Nanobody mutations at the surface of a Pseudomonas SlyX protein

The starting design is a nanobody (VHH) modelled against the SlyX protein of an unclassified Pseudomonas. All structures and binding outcomes here come from computation, and none has been measured in an experiment.

Target sequence: MNTPAAVATPAELSAADQQRVIDELDRLLADIAHLLQRFEDYGLQAQLKDDYLALHELQAKALLQRQAHALPAAPAQQKLSIGPYQ

Starting nanobody sequence: QVQLQESGGGLVQAGGSLRLSCAASGSISSFNLVGWYRQAPGKLRELVAAIVRGGSTLYADSVKGRFTISRDNAKNTVYLQMNSLKAEDTAVYYCNAIRTTPKDLGNYWGQGTQVTVSS

Predicted starting complex, target first:
């Protein structure tokens, strides 16, 4: 059972720990970008549309997490909702 | 590199509407993520809304149903339509765009536009 009333105490990650998380996210982002490039190089975007769109969603989530660690220290991650496609 | 310029901020009554624009100096379709952040005095900068390159949109729960992000690729412009504005929406709004390749990440910010919601 979690403790949701556990106060979001000010224990923010240190700048060094924030950078370590960013470095791991950058490794993930490089892999995602490489995979997206292969989809585009082989023209698979239509044939594997659901996979292609899911990779863009994963990339976006990783980019948003990276941004959260790069901005001034913030508490827990912001809750997000998926909206209509553009 | 890439320049982003916000416009459309201002003073508005609670319950009113504003539309923010972010004009990019390059093609917005090349960005993996474009969107809006906001920062109120003494608070942390937070994501408001974003468009993913694949086409989906993301919204902070605090603005869902009231704000709509959209883009016009021909004008290289991203929009944030803000309806039913509340005092809590008062902040500087920043446009953000991120472009990544396997080797590089560009993270670009506008200078911000003030939105003030009076009650």
């Amino acid at each position: 059972m979690n403790t949701p009333a556990a106060v979001a105490t000010p224990a923010e990650l240190s700048a060094a720990d924030q950078q370590r998380v960013i470095d791991e996210l950058d490794r993930l982002l490089a892999d995602i970008a490489h995979l997206l490039q292969r989809f585009e190089d082989y023209g698979l975007q239509a044939q594997l549309k659901d996979d292609y769109l899911a990779l863009h969603e994963l990339q976006a989530k990783a980019l948003l997490q990276r941004q959260a660690h790069a901005l001034p220290a913030a508490p827990a991650q912001q809750k997000l909702s998926i909206g209509p496609y553009q | 590199q890439v320049q982003l310029q916000e416009s459309g901020g201002g003073l508005v009554q609670a319950g009113g509407s504003l539309r923010l624009s972010c004009a990019a100096s390059g093609s917005i379709s090349s960005f993996n993520l474009v969107g809006w952040y906001r920062q109120a005095p003494g608070k942390l900068r937070e994501l408001v809304a974003a468009i993913v390159r694949g086409g989906s949109t993301l919204y902070a729960d605090s603005v869902k149903g009231r704000f709509t992000i959209s883009r016009d690729n021909a004008k290289n412009t991203v929009y944030l339509q803000m309806n039913s504005l509340k005092a809590e929406d008062t902040a500087v709004y920043y446009c953000n765009a991120i472009r990544t390749t396997p080797k590089d990440l560009g993270n670009y910010w506008g200078q911000g536009t003030q939105v003030t919601v009076s009650s």

Residues are numbered sequentially along each chain, without an antibody numbering scheme. The nanobody lies along a target helix. Its Val52 and Arg53 meet target His56, its Leu33 rests on target Leu63 and Leu64, and its Tyr37, Asn96, Asn107 and Trp109 gather around target Gln67. CDR2 and the adjoining framework form backbone hydrogen bonds with the target's C-terminal tail, while Pro102 in CDR3 reaches target Ala33 and His34. Every mutation is in the nanobody and is made on the baseline, the best design so far.

Is Gly54Leu + Leu58Ile a neutral change as far as binding goes?

Prediction: Yes, about neutral, so the baseline stays. In CDR2, Leu54 packs against target His56, which glycine only grazed, and Ile58 adds target Leu64 to the existing contact with target Ile82. Nanobody Arg53 gains a salt bridge to target Glu40, but both it and Val52 lose their packing on target His56. Gains and losses may cancel.

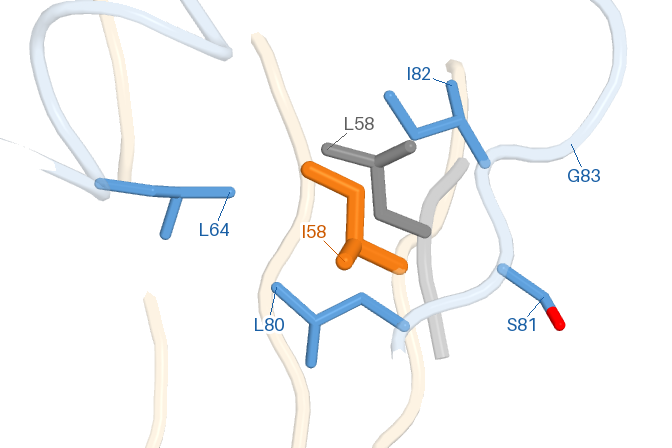
Leu58Ile near target Leu64 and Ile82, with the old side chain in gray, the new one in orange and target residues in blue. Each close-up shows one of several predicted models, with close polar atoms joined by dashes; the text counts only contacts that most of the models share.

In short, what is the expected effect of Arg53Asp + Leu58Lys on binding?

Prediction: It is expected to diminish binding greatly. Arg53 lay against target His56 and Leu58 against target Ile82, but the variant has no reliable placement. Reversing one charge and putting another beside a hydrophobic residue could each be costly.

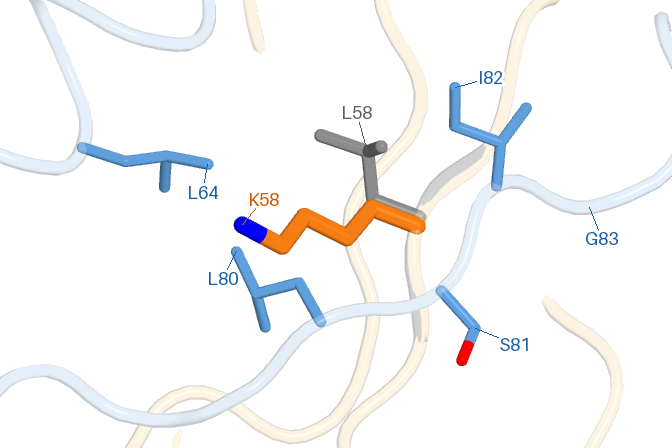
Leu58Lys near target Leu64 and Ile82, with the variant laid onto the baseline pose.

Does the Arg53Asn + Asn107His variant retain less affinity than the baseline?

Prediction: Yes, far less, and its position on the target is uncertain. Asparagine may be too short to replace Arg53 against target His56, and a histidine ring may not reproduce the hydrogen bond from Asn107, in CDR3, to target Gln67.

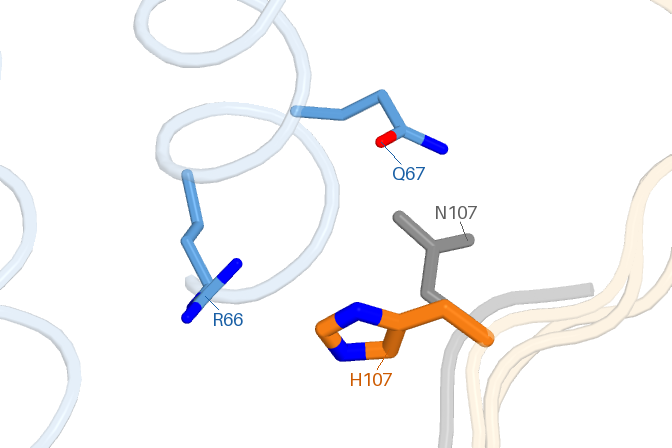
Asn107His near target Arg66 and Gln67, with the variant superimposed on the baseline pose.

Would ordering Val52Trp + Asn107Tyr give a better binder than the baseline?

Prediction: No, a much worse one, with no dependable binding pose. Val52 sat against target His56 and Ala60, and Asn107 bonded to target Gln67. Large aromatic rings might crowd either site, though the pairing hides which matters more.

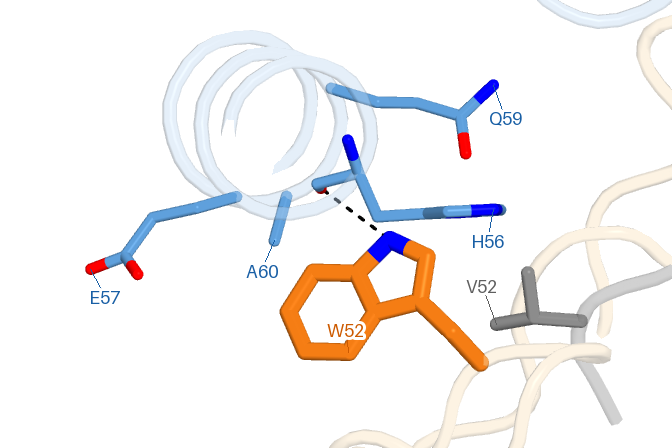
Val52Trp beside target His56, Glu57, Gln59 and Ala60.

Is Gly55Asn neutral for binding?

Prediction: No, it is detrimental. Gly55 in CDR2 formed a backbone hydrogen bond with the backbone of target Gln86, whereas Asn55 only brushes that residue. Glycine probably allows a loop shape or a close approach that a side chain disturbs.

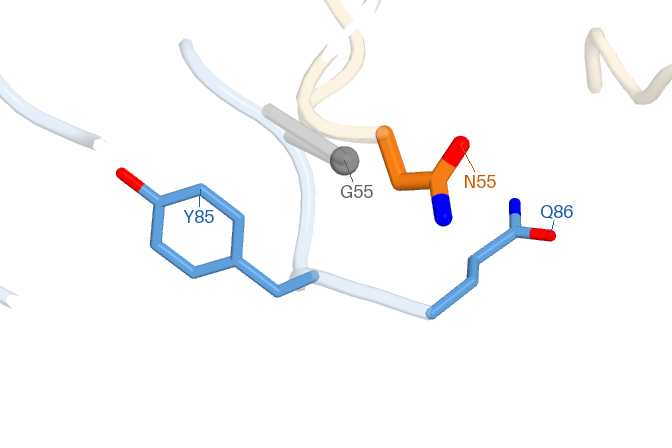
Gly55Asn next to target Tyr85 and Gln86.

What effect should Ile98Lys + Asn107Arg have on binding?

Prediction: It should weaken binding severely. Ile98 in CDR3 packed on target Leu63, and Asn107 bonded to target Gln67. The variant cannot be placed with confidence, but two long, positive side chains seem ill suited to these uncharged partners, especially with target Arg66 nearby.

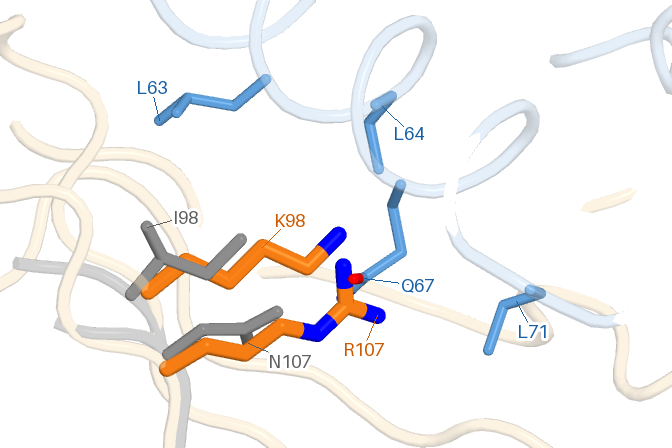
Ile98Lys + Asn107Arg overlaid on the baseline pose, near target Leu63, Leu64, Gln67 and Leu71.

Does Gly55Leu + Thr101Leu leave the nanobody with less affinity than the baseline?

Prediction: Yes, much less, and no trustworthy pose emerges. Thr101 in CDR3 scarcely reached target Ala33, while Gly55 held the backbone of target Gln86. Losing the glycine is a plausible cause, given the asparagine result, but Leu101 may contribute.

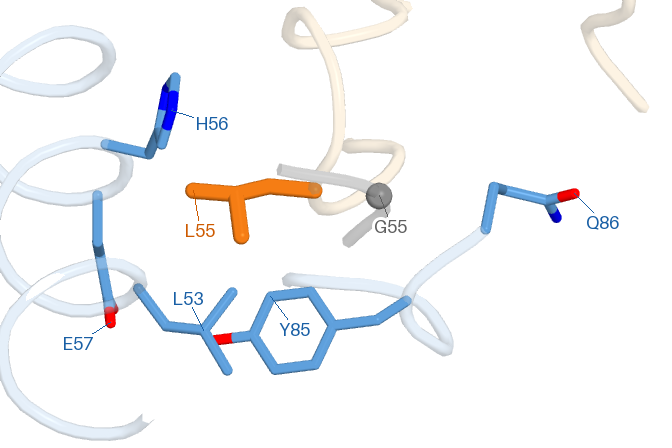
Gly55Leu with target His56, Glu57, Tyr85 and Gln86.

Would Ser56Tyr + Leu105Trp be a better binder to order?

Prediction: No, a worse one. Tyr56 in CDR2 keeps serine's contact with target Tyr85 and adds target Ile82, but it packs on target Glu57 where serine made a hydrogen bond. Trp105 in CDR3 rests on target Arg66, as leucine did. The extra bulk may not repay the lost bond.

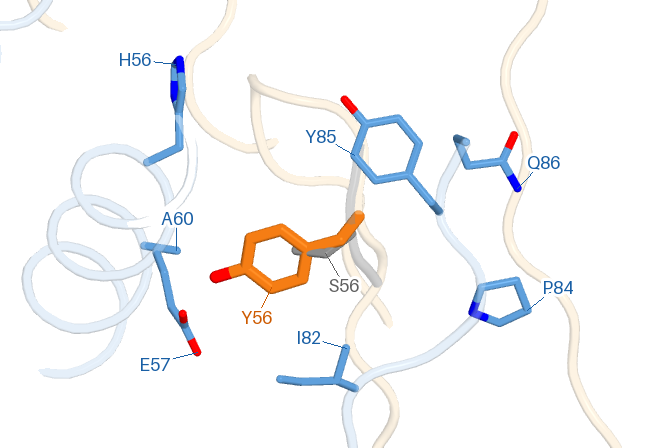
Ser56Tyr among target Glu57, Ile82 and Tyr85.

As far as binding goes, is Arg53Lys + Gly54Val neutral?

Prediction: No, it is beneficial, and both mutations enter the baseline. The pose shifts, and Val54 packs on target Leu53 and His56, which glycine hardly reached. Lys53 keeps the positive charge but touches target His56 more lightly than arginine did. A compact hydrophobic group filling a gap is a likely explanation, although neither mutation is tested alone.

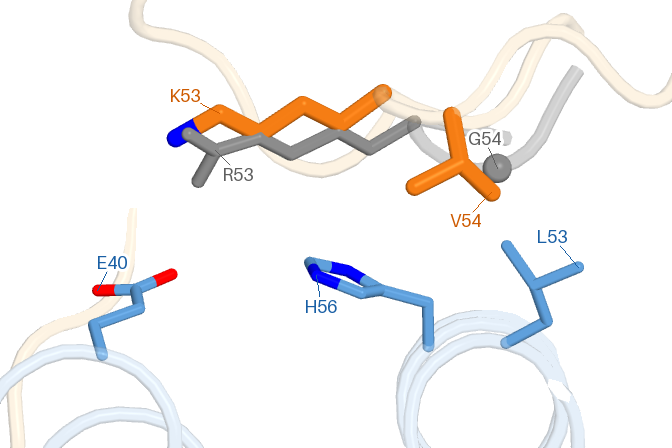
Arg53Lys + Gly54Val with target Glu40, Leu53 and His56.

Briefly, how is Leu33Phe + Asn96Leu expected to affect binding?

Prediction: It is expected to reduce binding sharply. Phe33 in CDR1 keeps leucine's contacts with target Leu63 and Leu64, but Leu96 in CDR3 can only pack on target Gln67, where asparagine made a hydrogen bond. The nanobody moves, and its Tyr37 and Trp109 also lose that glutamine. This suggests the cluster tolerates little change in size or polarity.

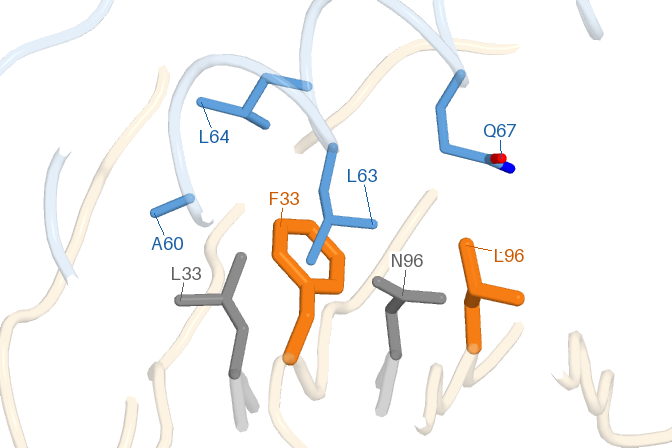
Leu33Phe + Asn96Leu facing target Ala60, Leu63, Leu64 and Gln67.

Does the Leu33Gln + Ser56Leu variant hold less affinity than the baseline?

Prediction: Yes, it holds less. Gln33 still meets target Leu63 and Leu64, but brings a polar amide to a hydrophobic patch. Leu56 packs on target Glu57 and Tyr85 without serine's hydrogen bond to the glutamate. In the shifted pose the framework gains contacts with the target's tail while nanobody Val52 loses the helix, apparently a poor exchange.

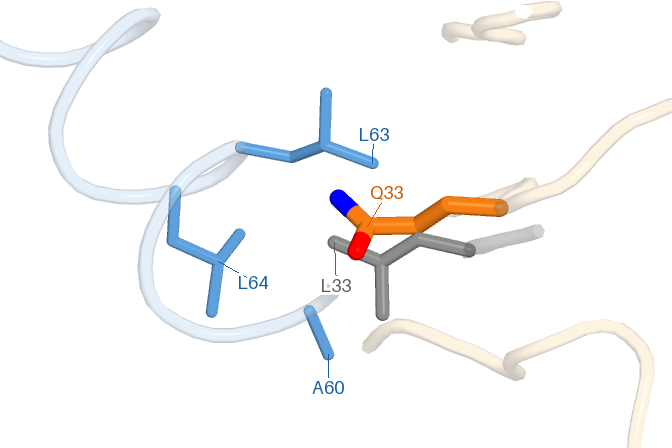
Leu33Gln against target Ala60, Leu63 and Leu64.

Would ordering Asn96Tyr yield a better binder?

Prediction: No, a far worse one. Tyr96 still hydrogen-bonds to target Gln67 and also packs on it, yet the pose changes. Nanobody Asn32, Leu33 and Tyr37 lose their packing on target Gln59, Leu63 and Gln67, respectively. The ring probably pushes its neighbors off the helix, so keeping the bond is not enough.

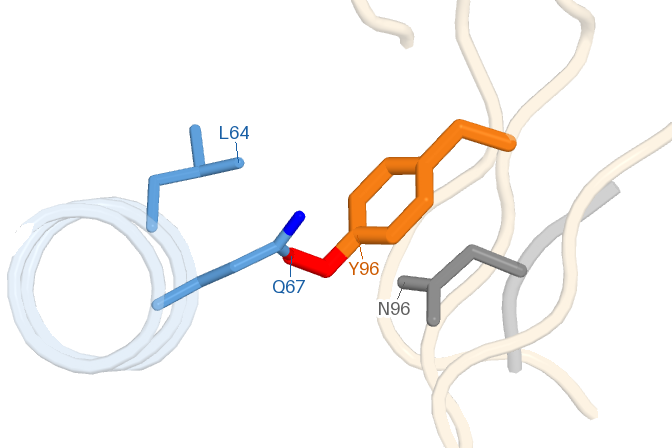
Asn96Tyr beside target Leu64 and Gln67.

Is Phe31Ile + Val34Met a neutral change for binding?

Prediction: No, it is harmful. Neither CDR1 position touches the target consistently before or after, so contacts do not explain the result. The pose does shift, perhaps because these residues support the shape of the loop.

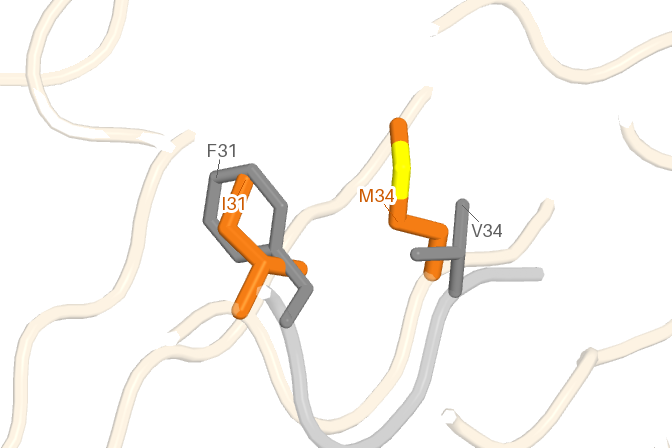
Phe31Ile + Val34Met, with no target residue close enough to be drawn.

What is Val54Trp + Pro102Gly expected to do to binding?

Prediction: It is expected to lower binding greatly. Trp54 keeps valine's contacts, adds target Tyr52 and hydrogen-bonds to target His56. Gly102, however, gives up proline's packing on target Ala33 and His34, and the pose moves. A more flexible, unanchored CDR3 could outweigh the new contacts, or the tryptophan could itself be too large.

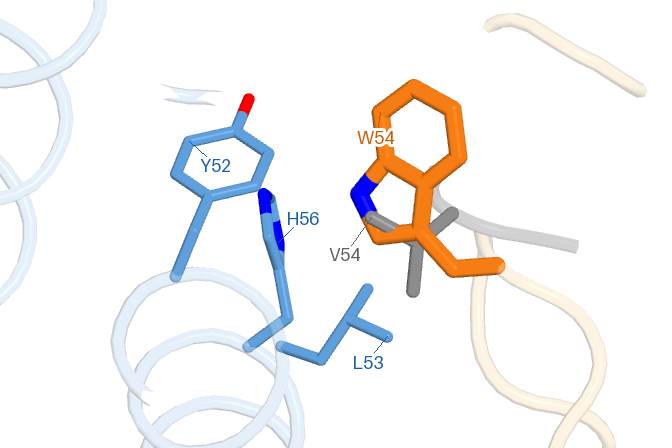
Val54Trp with target Tyr52, Leu53 and His56.

Does Val52Phe + Leu105Asp retain less affinity than the baseline?

Prediction: Yes, it retains less. Phe52 keeps target Ala60 but trades target His56 for Glu57, Lys61 and Leu64 as the pose shifts. Asp105 makes no lasting contact, despite the opposite charge of target Arg66, on which leucine packed. Nanobody Pro102 also loses target Ala33, so a loosened CDR3 may be part of the cost.

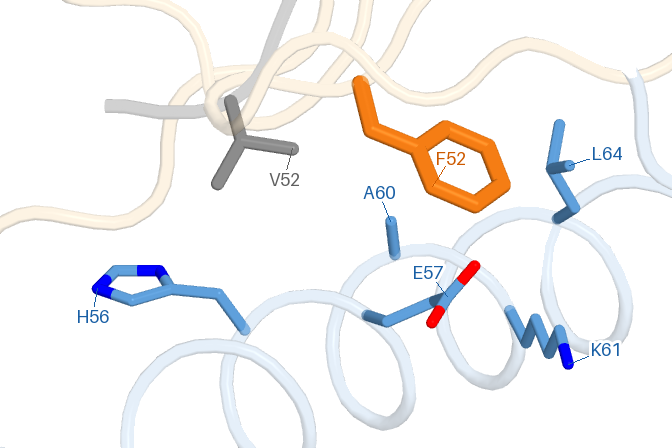
Val52Phe near target His56, Glu57, Ala60, Lys61 and Leu64.

Would Leu33Asp be worth ordering as a better binder?

Prediction: No, it is a far worse binder, with no credible pose. Leu33 covered target Leu63 and Leu64. Aspartate probably fails there because burying it would strip water from a charge without offering a partner.

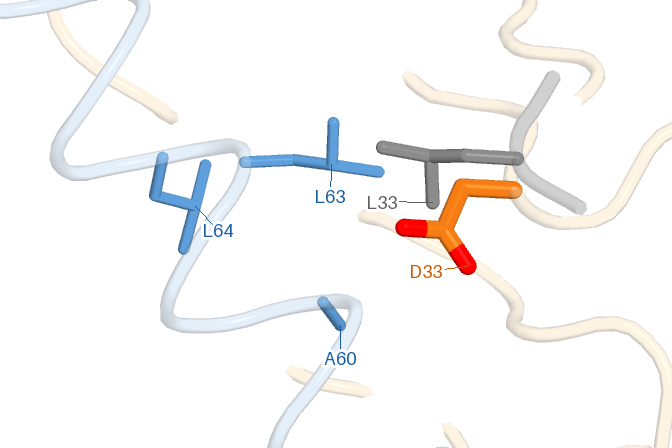
Leu33Asp at target Ala60, Leu63 and Leu64.

Is Leu58Phe + Ile98His neutral with respect to binding?

Prediction: No, it is beneficial, and the pair joins the baseline. Leu58 had only light contact with target Leu64, whereas Phe58 spreads across target Ala60, Lys61, Leu64 and Ile82. His98 preserves isoleucine's packing on target Leu63 and adds a hydrogen bond to target Gln67. With the pose adjusted, nanobody Leu33 also reaches target Ala60. Broader coverage of the helix may explain the gain, but it cannot be assigned to one mutation.

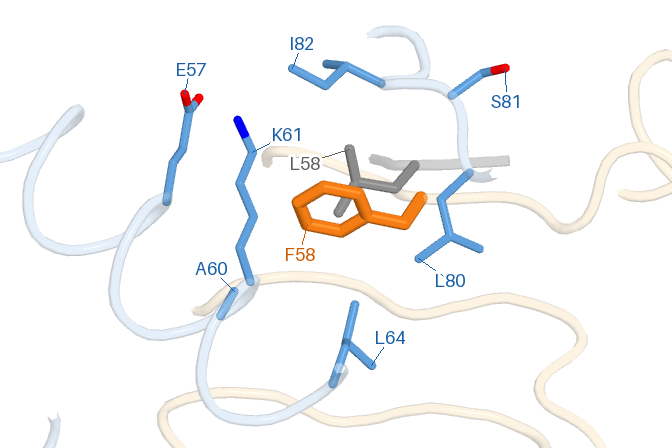
Leu58Phe among target Ala60, Lys61, Leu64 and Ile82.

What is the expected effect of Thr100Val on binding?

Prediction: It is expected to enhance binding, and it is carried forward. Thr100 in CDR3 only skimmed target Leu29, Ala33, Gln59 and Leu63, while Val100 packs on the last two. Swapping a hydroxyl for a methyl keeps the shape and probably suits this largely nonpolar spot. The gain comes despite lost hydrogen bonds from the nanobody to target Gln78 and Ser81.

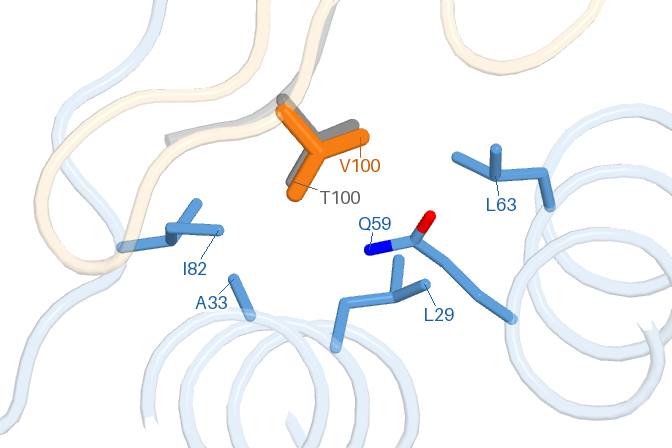
Thr100Val near target Leu29, Ala33, Gln59 and Leu63, with the previous nanobody laid onto the new pose.

The best design overall is Arg53Lys + Gly54Val + Leu58Phe + Ile98His + Thr100Val. It is predicted to bind far better than the starting design, with a confidently modelled interface.

Final nanobody sequence: QVQLQESGGGLVQAGGSLRLSCAASGSISSFNLVGWYRQAPGKLRELVAAIVKVGSTFYADSVKGRFTISRDNAKNTVYLQMNSLKAEDTAVYYCNAHRVTPKDLGNYWGQGTQVTVSS

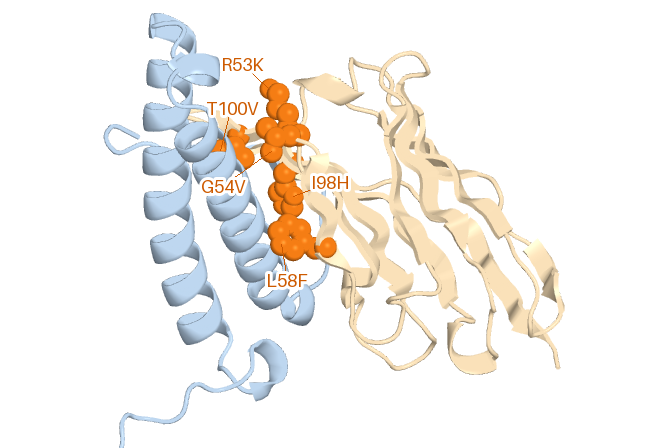
The whole final complex, with the target in pale blue, the nanobody in pale orange and the side chains that differ from the start as orange spheres.

The predictions favor close coverage of the target helix from Leu53 to Gln67, while the early tail contacts are no longer prominent in the final model. Target Ala60, Leu63 and Leu64 form the hydrophobic center, met by nanobody Leu33, Phe58, His98 and Val100. Compact valines at nanobody positions 52 and 54 flank target His56, with a long, positive side chain at 53. Small polar residues supply the hydrogen bonds: nanobody Asn32 to target Gln59, Ser56 to target Glu57, and Asn96 and Asn107 to target Gln67. Nanobody Tyr37 and Trp109 cover target Gln67 and Leu71, Pro102 holds target Ala33 and His34, and Leu105 rests on target Arg66.

Single mutations argue against a negative charge at nanobody position 33, a bulky ring at 96 and replacing Gly55. With less certainty, paired mutations argue against aromatics at 52, lysine at 58 or 98, and giving up Ser56, Pro102 or Asn107. Added hydrophobic surface is favored where it fills a gap and leaves the neighboring contacts on the helix intact.